Student: What is the target, and what is its binding site like?

Tutor: It is a RelE/ParE family toxin from a type II toxin-antitoxin system of Collinsella tanakaei. The site consists of strands and nearby loops, and it is rich in positively charged side chains.

Student: The target sequence is: MSWKVRASAAFWATVRPFKMAYPEREYLAIIKTIREAITELEQYGCVRETGWSEHRLAESPFDDGNHFEFHIHDDDVLVVYFKRTSNRTIRMVGVYSHSTIPSN

The starting design, an 85-residue minibinder, is: LSREEREYLRGNKKAADALEVRLIDLFRELERMIEEGASRRALLRKLREIKETHEMFLVAATDPSWRYERRVIRAEIEAIDALIN

How do they meet?

Tutor: Binder helices 2, 3 and 4 and a loop face the target's K4, R6, R84 and R91, with helix 2 also reaching S86, N87 and T89. All structures and binding outcomes here are computed predictions, not measurements. Each round alters the best design so far, the parent.

Student: Round 1 is V21→G + H54→F. V21 in helix 2 rests against target K4, and H54 in helix 3 hydrogen-bonds to target R6. Would this make a poorer binder?

Tutor: Yes, a far poorer one is predicted, with no reliable bound structure. Glycine may weaken the packing and the helix, while phenylalanine cannot keep the hydrogen bond. Either could be responsible.

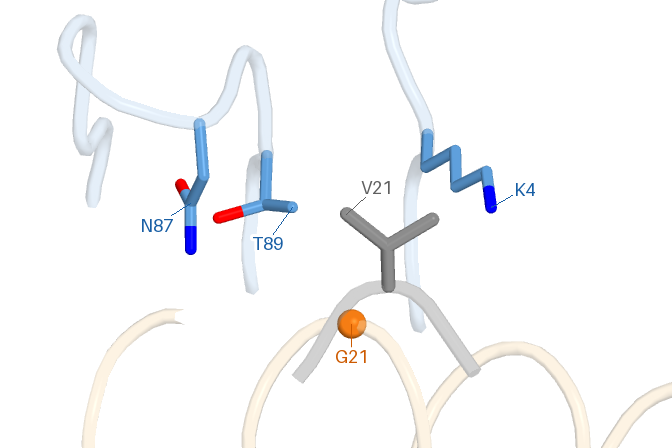
V21→G near target K4, N87 and T89, with the old side chain gray, the new one orange and target residues blue. These views use one predicted model apiece and draw its polar contacts as dashes; the description keeps to bonds found in a majority of the models.

Student: Round 2 is R28→N + Y68→F. R28 in helix 2 pairs with target E42 but lies near the like-charged K4, and Y68 in helix 4 leans on target R91. Does this enhance binding?

Tutor: No, predicted binding is about the same, so the parent stays. N28 has no lasting partner, and F68 lies against target F62 and H67. Binder R67 gains a salt bridge to target D63 and binder E20 packs against R84, while binder D17 loses its hydrogen bond to S86. The gains and losses may cancel.

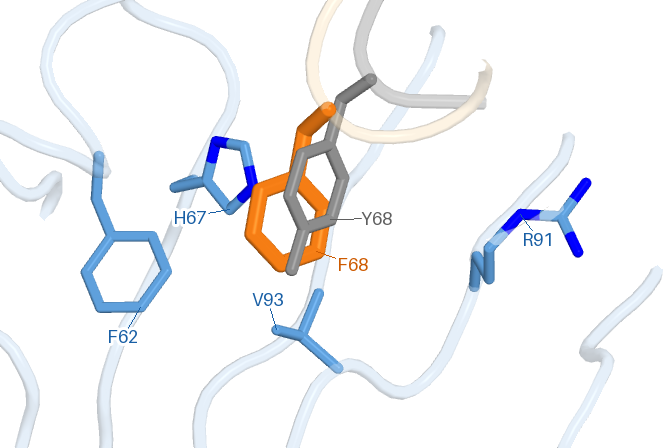
Y68→F with target F62, H67, R91 and V93.

Student: Round 3 is D17→E + E69→K. D17 in helix 2 hydrogen-bonds to target S86 and N87, and E69 in helix 4 forms a salt bridge with target R91. Does this hurt binding?

Tutor: Yes, it is predicted to hurt badly, and the binder's placement becomes uncertain. Lysine probably meets repulsion from the target's arginines, though the longer acid at 17 may also fit poorly.

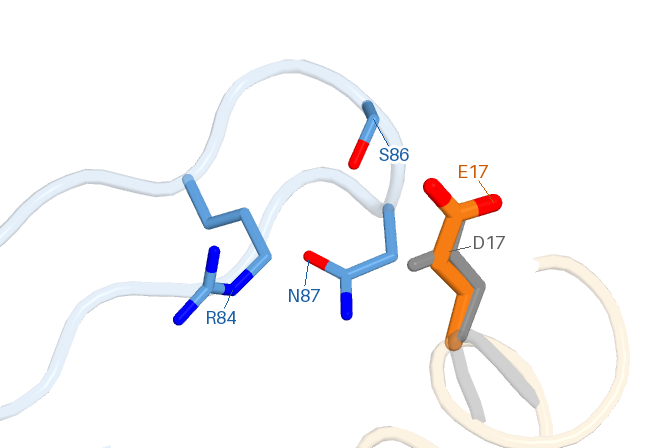
D17→E laid onto the parent's pose, beside target R84, S86 and N87.

Student: Round 4, D17→P + E69→Y, changes those same contacts. Is weaker binding predicted?

Tutor: No, comparable binding is predicted, and the parent is kept. P17 retains the backbone hydrogen bond to target N87, while Y69 hydrogen-bonds to target R6 and lies against R91. Binder I24 picks up target V5, but the binder loses S65's backbone bond to R84 and Y68's contact with R91. Neither acid appears indispensable, at least in this pairing.

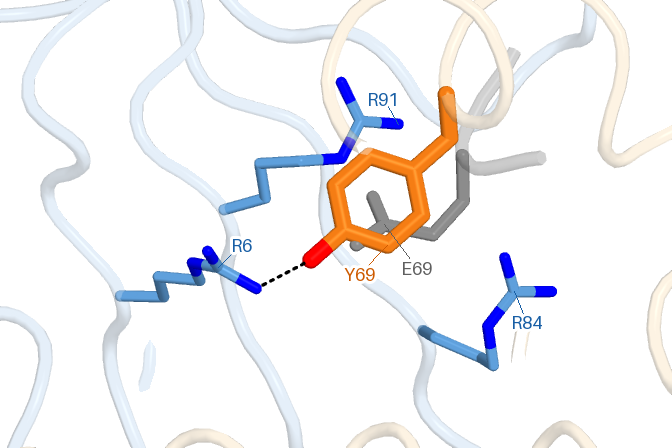
E69→Y with target R6, R84 and R91.

Student: Round 5 is E20→I + E76→T. E20 in helix 2 pairs with target R84 and hydrogen-bonds to N87, and E76 in helix 4 pairs with target R6. What is the expected outcome?

Tutor: Greatly diminished binding is expected, and no trustworthy complex emerges. Removing two acids from a face that meets arginines is plausibly costly, and isoleucine offers no polar group in exchange.

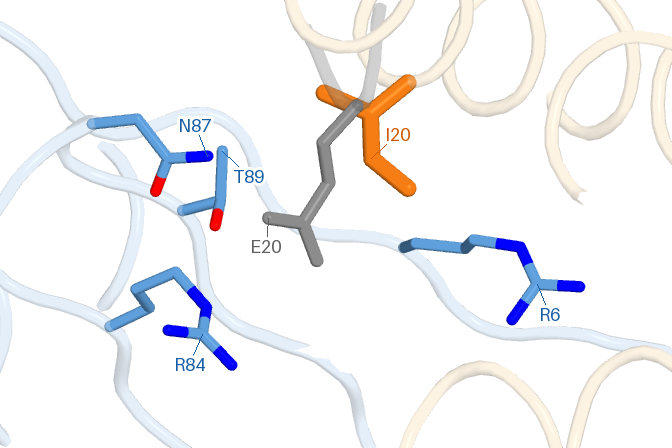
E20→I with target R6, R84, N87 and T89.

Student: Round 6 is D17→H + I24→W + Y68→G. I24 in helix 2 nestles among target K4, R6 and T89, while D17 holds the target's S86 and N87 and Y68 touches its R91. Could these give a tighter hold?

Tutor: No, a looser hold is predicted, without a clear docking position. Tryptophan may be too bulky for that space, and glycine removes an aromatic contact, but the three effects cannot be separated.

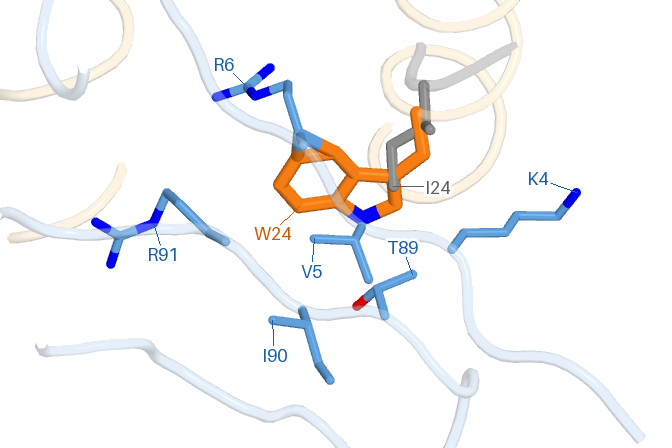
I24→W with target K4, V5, R6, T89, I90 and R91.

Student: Suppose round 7's F27→Y + S65→T were present. F27 in helix 2 lies against target R6, and S65 in the binder's loop hydrogen-bonds to target R84. Would the binder be poorer?

Tutor: Yes, it is modelled as poorer. Both substitutions are conservative, adding only a hydroxyl and a methyl group, and there are no dependable new contacts to explain the loss.

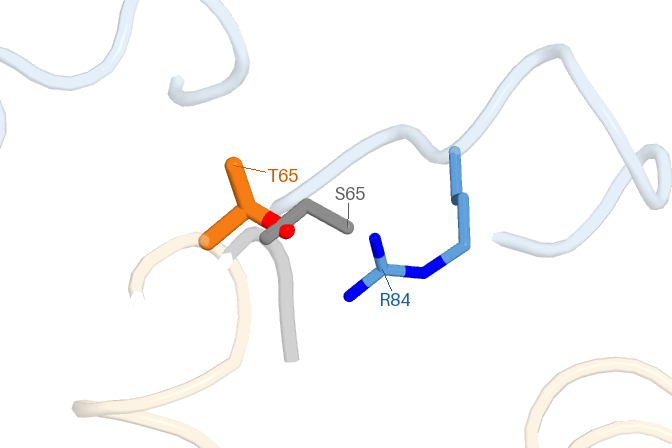
S65→T beside target R84.

Student: Round 8 is E20→S + S65→Q + Y68→W. E20 and S65 both engage target R84, and Y68 touches target R91. Does this variant enhance binding?

Tutor: No, it reduces predicted binding, and the arrangement is unresolved. Disturbing two partners of R84 together is a plausible cause, as is the larger ring at 68.

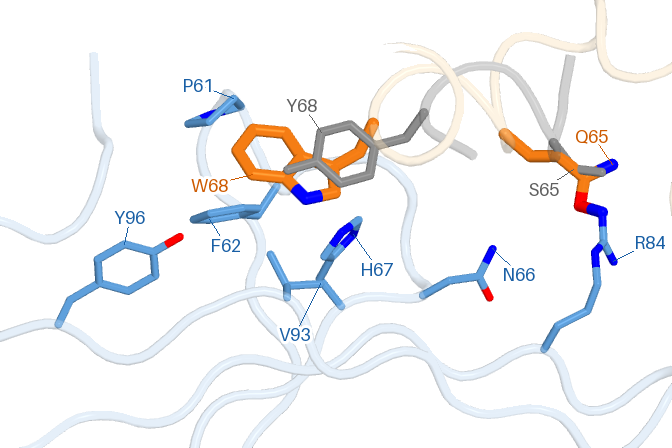
Y68→W and S65→Q with target residues including F62, H67, R84 and V93.

Student: Round 9 is V21→F + R28→A. Both original residues sit by target K4, and R28 also pairs with target E42. Does this hurt?

Tutor: Yes, it hurts computed binding, leaving no convincing pose. Losing R28 is tolerated in round 2, so suspicion leans toward crowding by phenylalanine, although alanine need not behave like asparagine.

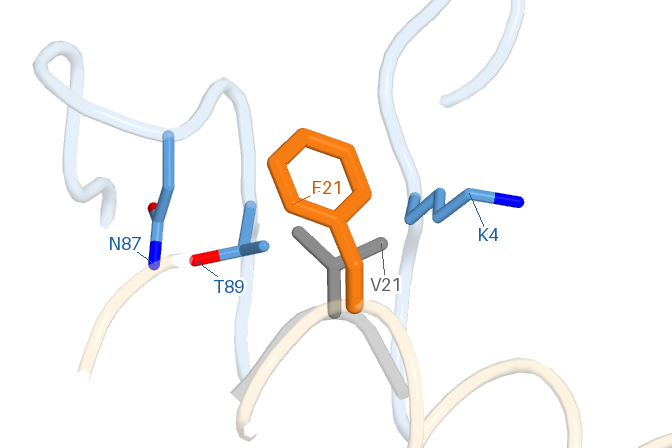
V21→F laid onto the parent's pose, near target K4, N87 and T89.

Student: Round 10, E69→K + E76→Q, replaces the helix 4 acids that pair with target R91 and R6. Is weaker binding expected?

Tutor: Yes, much weaker binding is predicted, and the contacts cannot be read with confidence. The helix becomes more positive opposite a positive surface. Both variants carrying K69 fare very badly, which suggests repulsion, though neither tests it alone.

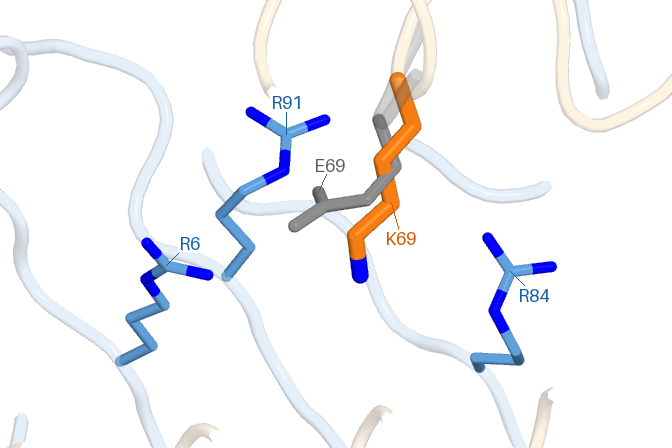
E69→K laid onto the parent's pose, with target R6, R84 and R91.

Student: Round 11 is V21→G + W66→S. V21 touches target K4, and W66 in the binder's loop lies against target R84. What outcome is expected?

Tutor: Diminished binding is expected, with no settled placement. Both substitutions strip away nonpolar surface that likely cushions the long lysine and arginine side chains.

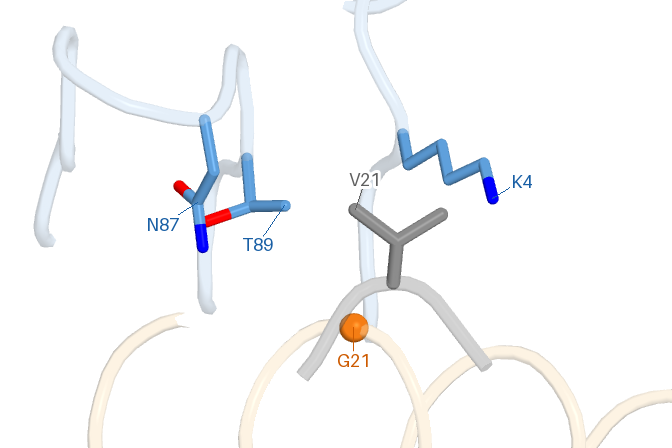
V21→G with target K4, N87 and T89.

Student: Round 12 is I24→V + S65→V + E76→R. On the target, I24 meets K4, R6 and T89, S65 bonds to R84, and E76 pairs with R6. Could the hold tighten?

Tutor: No, a far looser hold is predicted, and no credible complex forms. An arginine facing target R6 probably repels it, while the valines may cost packing and a side-chain hydrogen bond.

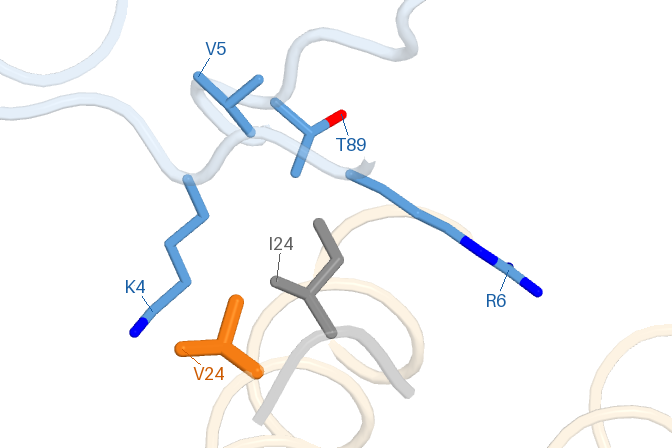
I24→V laid onto the parent's pose, with target K4, V5, R6 and T89.

Student: Suppose round 13's V21→L + V72→I were present. V21 rests on target K4, while V72 in helix 4 only grazes target R91. Would the binder be poorer?

Tutor: Yes, poorer by prediction, with an uncertain pose. Each side chain grows by just one carbon, so space may be tight. Every replacement of V21 so far, smaller or larger, accompanies a loss, hinting that valine's shape suits the spot.

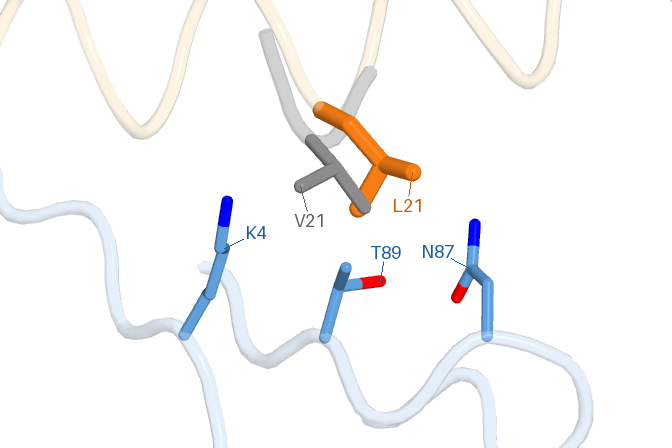
V21→L with target K4, N87 and T89.

Student: Round 14 is E20→D + R28→Y + E76→S. The original residues form salt bridges with target R84, E42 and R6, respectively. Does this variant enhance binding?

Tutor: Yes, it greatly enhances predicted binding and becomes the parent. D20 hydrogen-bonds to target N87 and T89 and pairs with R91. Y28 hydrogen-bonds to the backbone of target V5, while S76 has no stable partner. Binder Y68 shifts from target R91 to F82, and binder E69 loses its bridge to R91.

The shorter acid may fit this polar patch better while keeping its charge, and tyrosine removes a positive charge beside target K4. All three substitutions carry forward, with none individually proven.

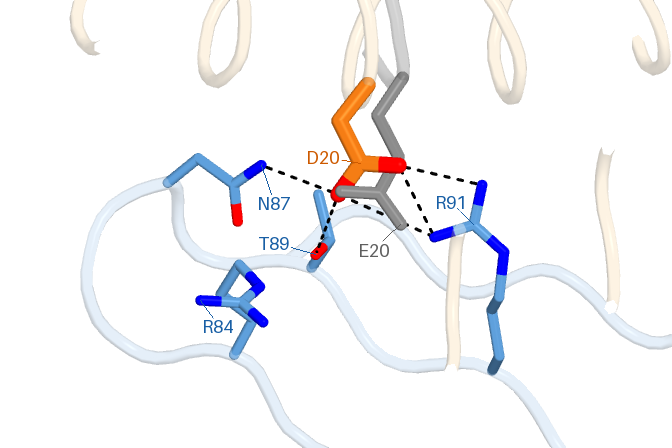
E20→D with target R84, N87, T89 and R91.

Student: Round 15 is I24→N + Y68→I. In the new parent, I24 sits among target K4, R6 and T89, and Y68 lies against target H67 and F82. Is this variant expected to bind less well than the parent?

Tutor: Yes, far weaker binding is predicted, without a reliable structure. Asparagine puts a polar group where nonpolar packing seems useful, and isoleucine lacks the flat ring that may suit those aromatic neighbors.

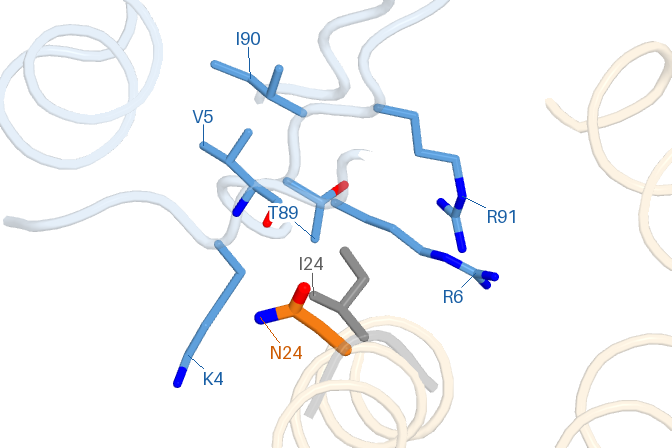
I24→N laid onto the parent's pose, with target K4, V5, R6, T89, I90 and R91.

Student: Round 16 is D17→A + L23→D + D25→Q, all in helix 2. D17 bonds to target S86 and N87, L23 brushes target R91, and D25 pairs with target K4. What is the expected outcome?

Tutor: Predicted binding falls sharply, and the binder finds no definite position. Two polar anchors are altered, and replacing leucine with aspartate may destabilize the binder's own helix.

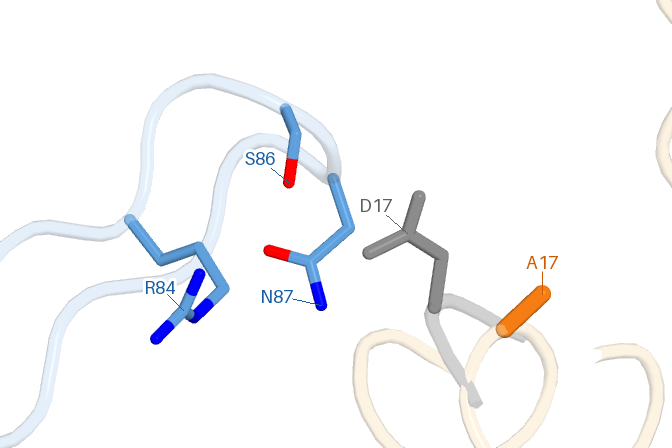
D17→A laid onto the parent's pose, beside target R84, S86 and N87.

Student: Round 17 is I24→D + S65→Y + Y68→N. On the target, I24 contacts K4, R6 and T89, S65 makes a backbone hydrogen bond to R84, and Y68 meets H67 and F82. Could these tighten the hold?

Tutor: No, the modelled hold is much looser, with no dependable contacts. An extra acid apparently cannot make up for lost packing, even near positive residues, and tyrosine may crowd the loop.

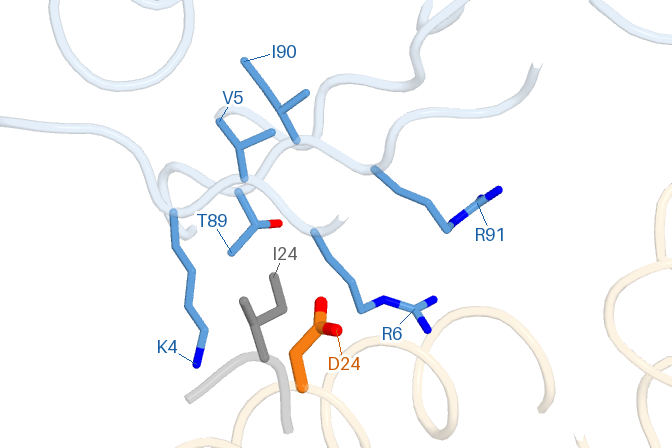
I24→D with target K4, V5, R6, T89, I90 and R91.

Student: Suppose round 18's Y28→R + T62→P were present. Y28 hydrogen-bonds to the backbone of target V5, and T62 in the binder's loop has no persistent target contact. Would the binder be poorer?

Tutor: No, a far better one is predicted, and both substitutions are kept. The restored R28 only skims target K4 and V5, and P62 has no stable partner. Binder D17 gains packing against target S86, and binder I24 and I73 reach target R91, with I24 leaving K4.

The substituted residues' own contacts do not explain the gain. Proline may stiffen the loop leading to binder S65 and W66, but it is not tested alone.

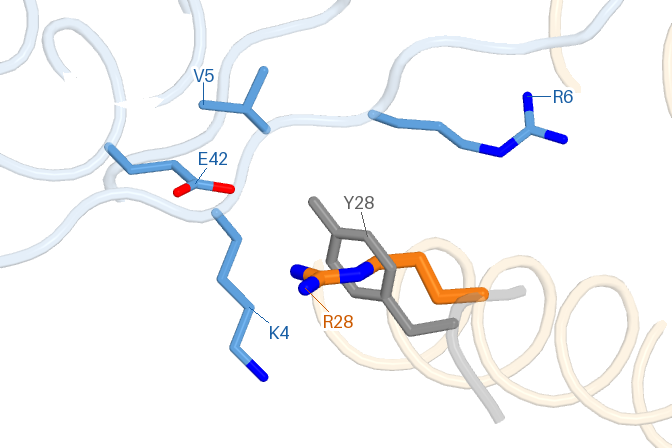
Y28→R with target K4, V5, R6 and E42.

Student: Which design is best overall?

Tutor: The one from round 18, predicted to bind far better than the start. Its net changes are E20→D + T62→P + E76→S, giving: LSREEREYLRGNKKAADALDVRLIDLFRELERMIEEGASRRALLRKLREIKETHEMFLVAAPDPSWRYERRVIRASIEAIDALIN

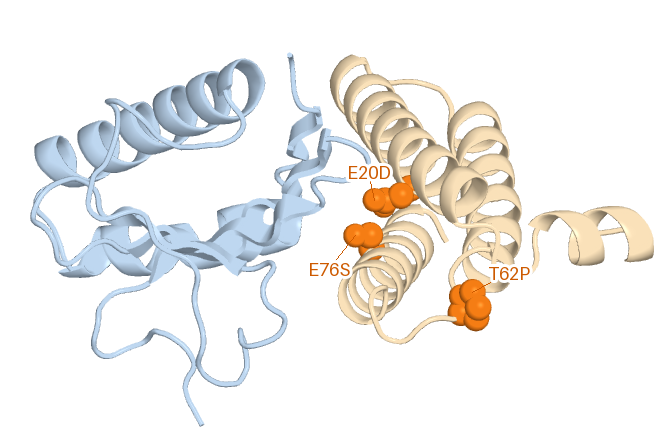
The whole final complex, with the target pale blue, the binder pale orange and side chains that differ from the start as orange spheres.

Student: What does this target want from a binder?

Tutor: The predictions favor well-placed acids around snug nonpolar packing. On binder helix 2, that means a short acid at 20 for target N87, T89 and R91, with D17 at the target's S86 and N87, D25 at its K4 and E31 at its R6. Between them, medium-sized branched residues at 21 and 24 and phenylalanine at 27 lie against the target's long side chains.

In the binder's loop, the predictions favor small S65 and aromatic W66 at target R84, perhaps supported by P62. On helix 4, aromatic Y68 meets target H67, F82 and R91, I73 touches R91, and E69 ends up paired with R84. Serine can suffice at 76, where it finally hydrogen-bonds to target R6.

They disfavor variants with positive charge at 69 or 76, no acid at 20, a resized residue at 21, polar or bulky residues at 24, or larger ones at 65. Since every round combines substitutions, each preference remains an inference.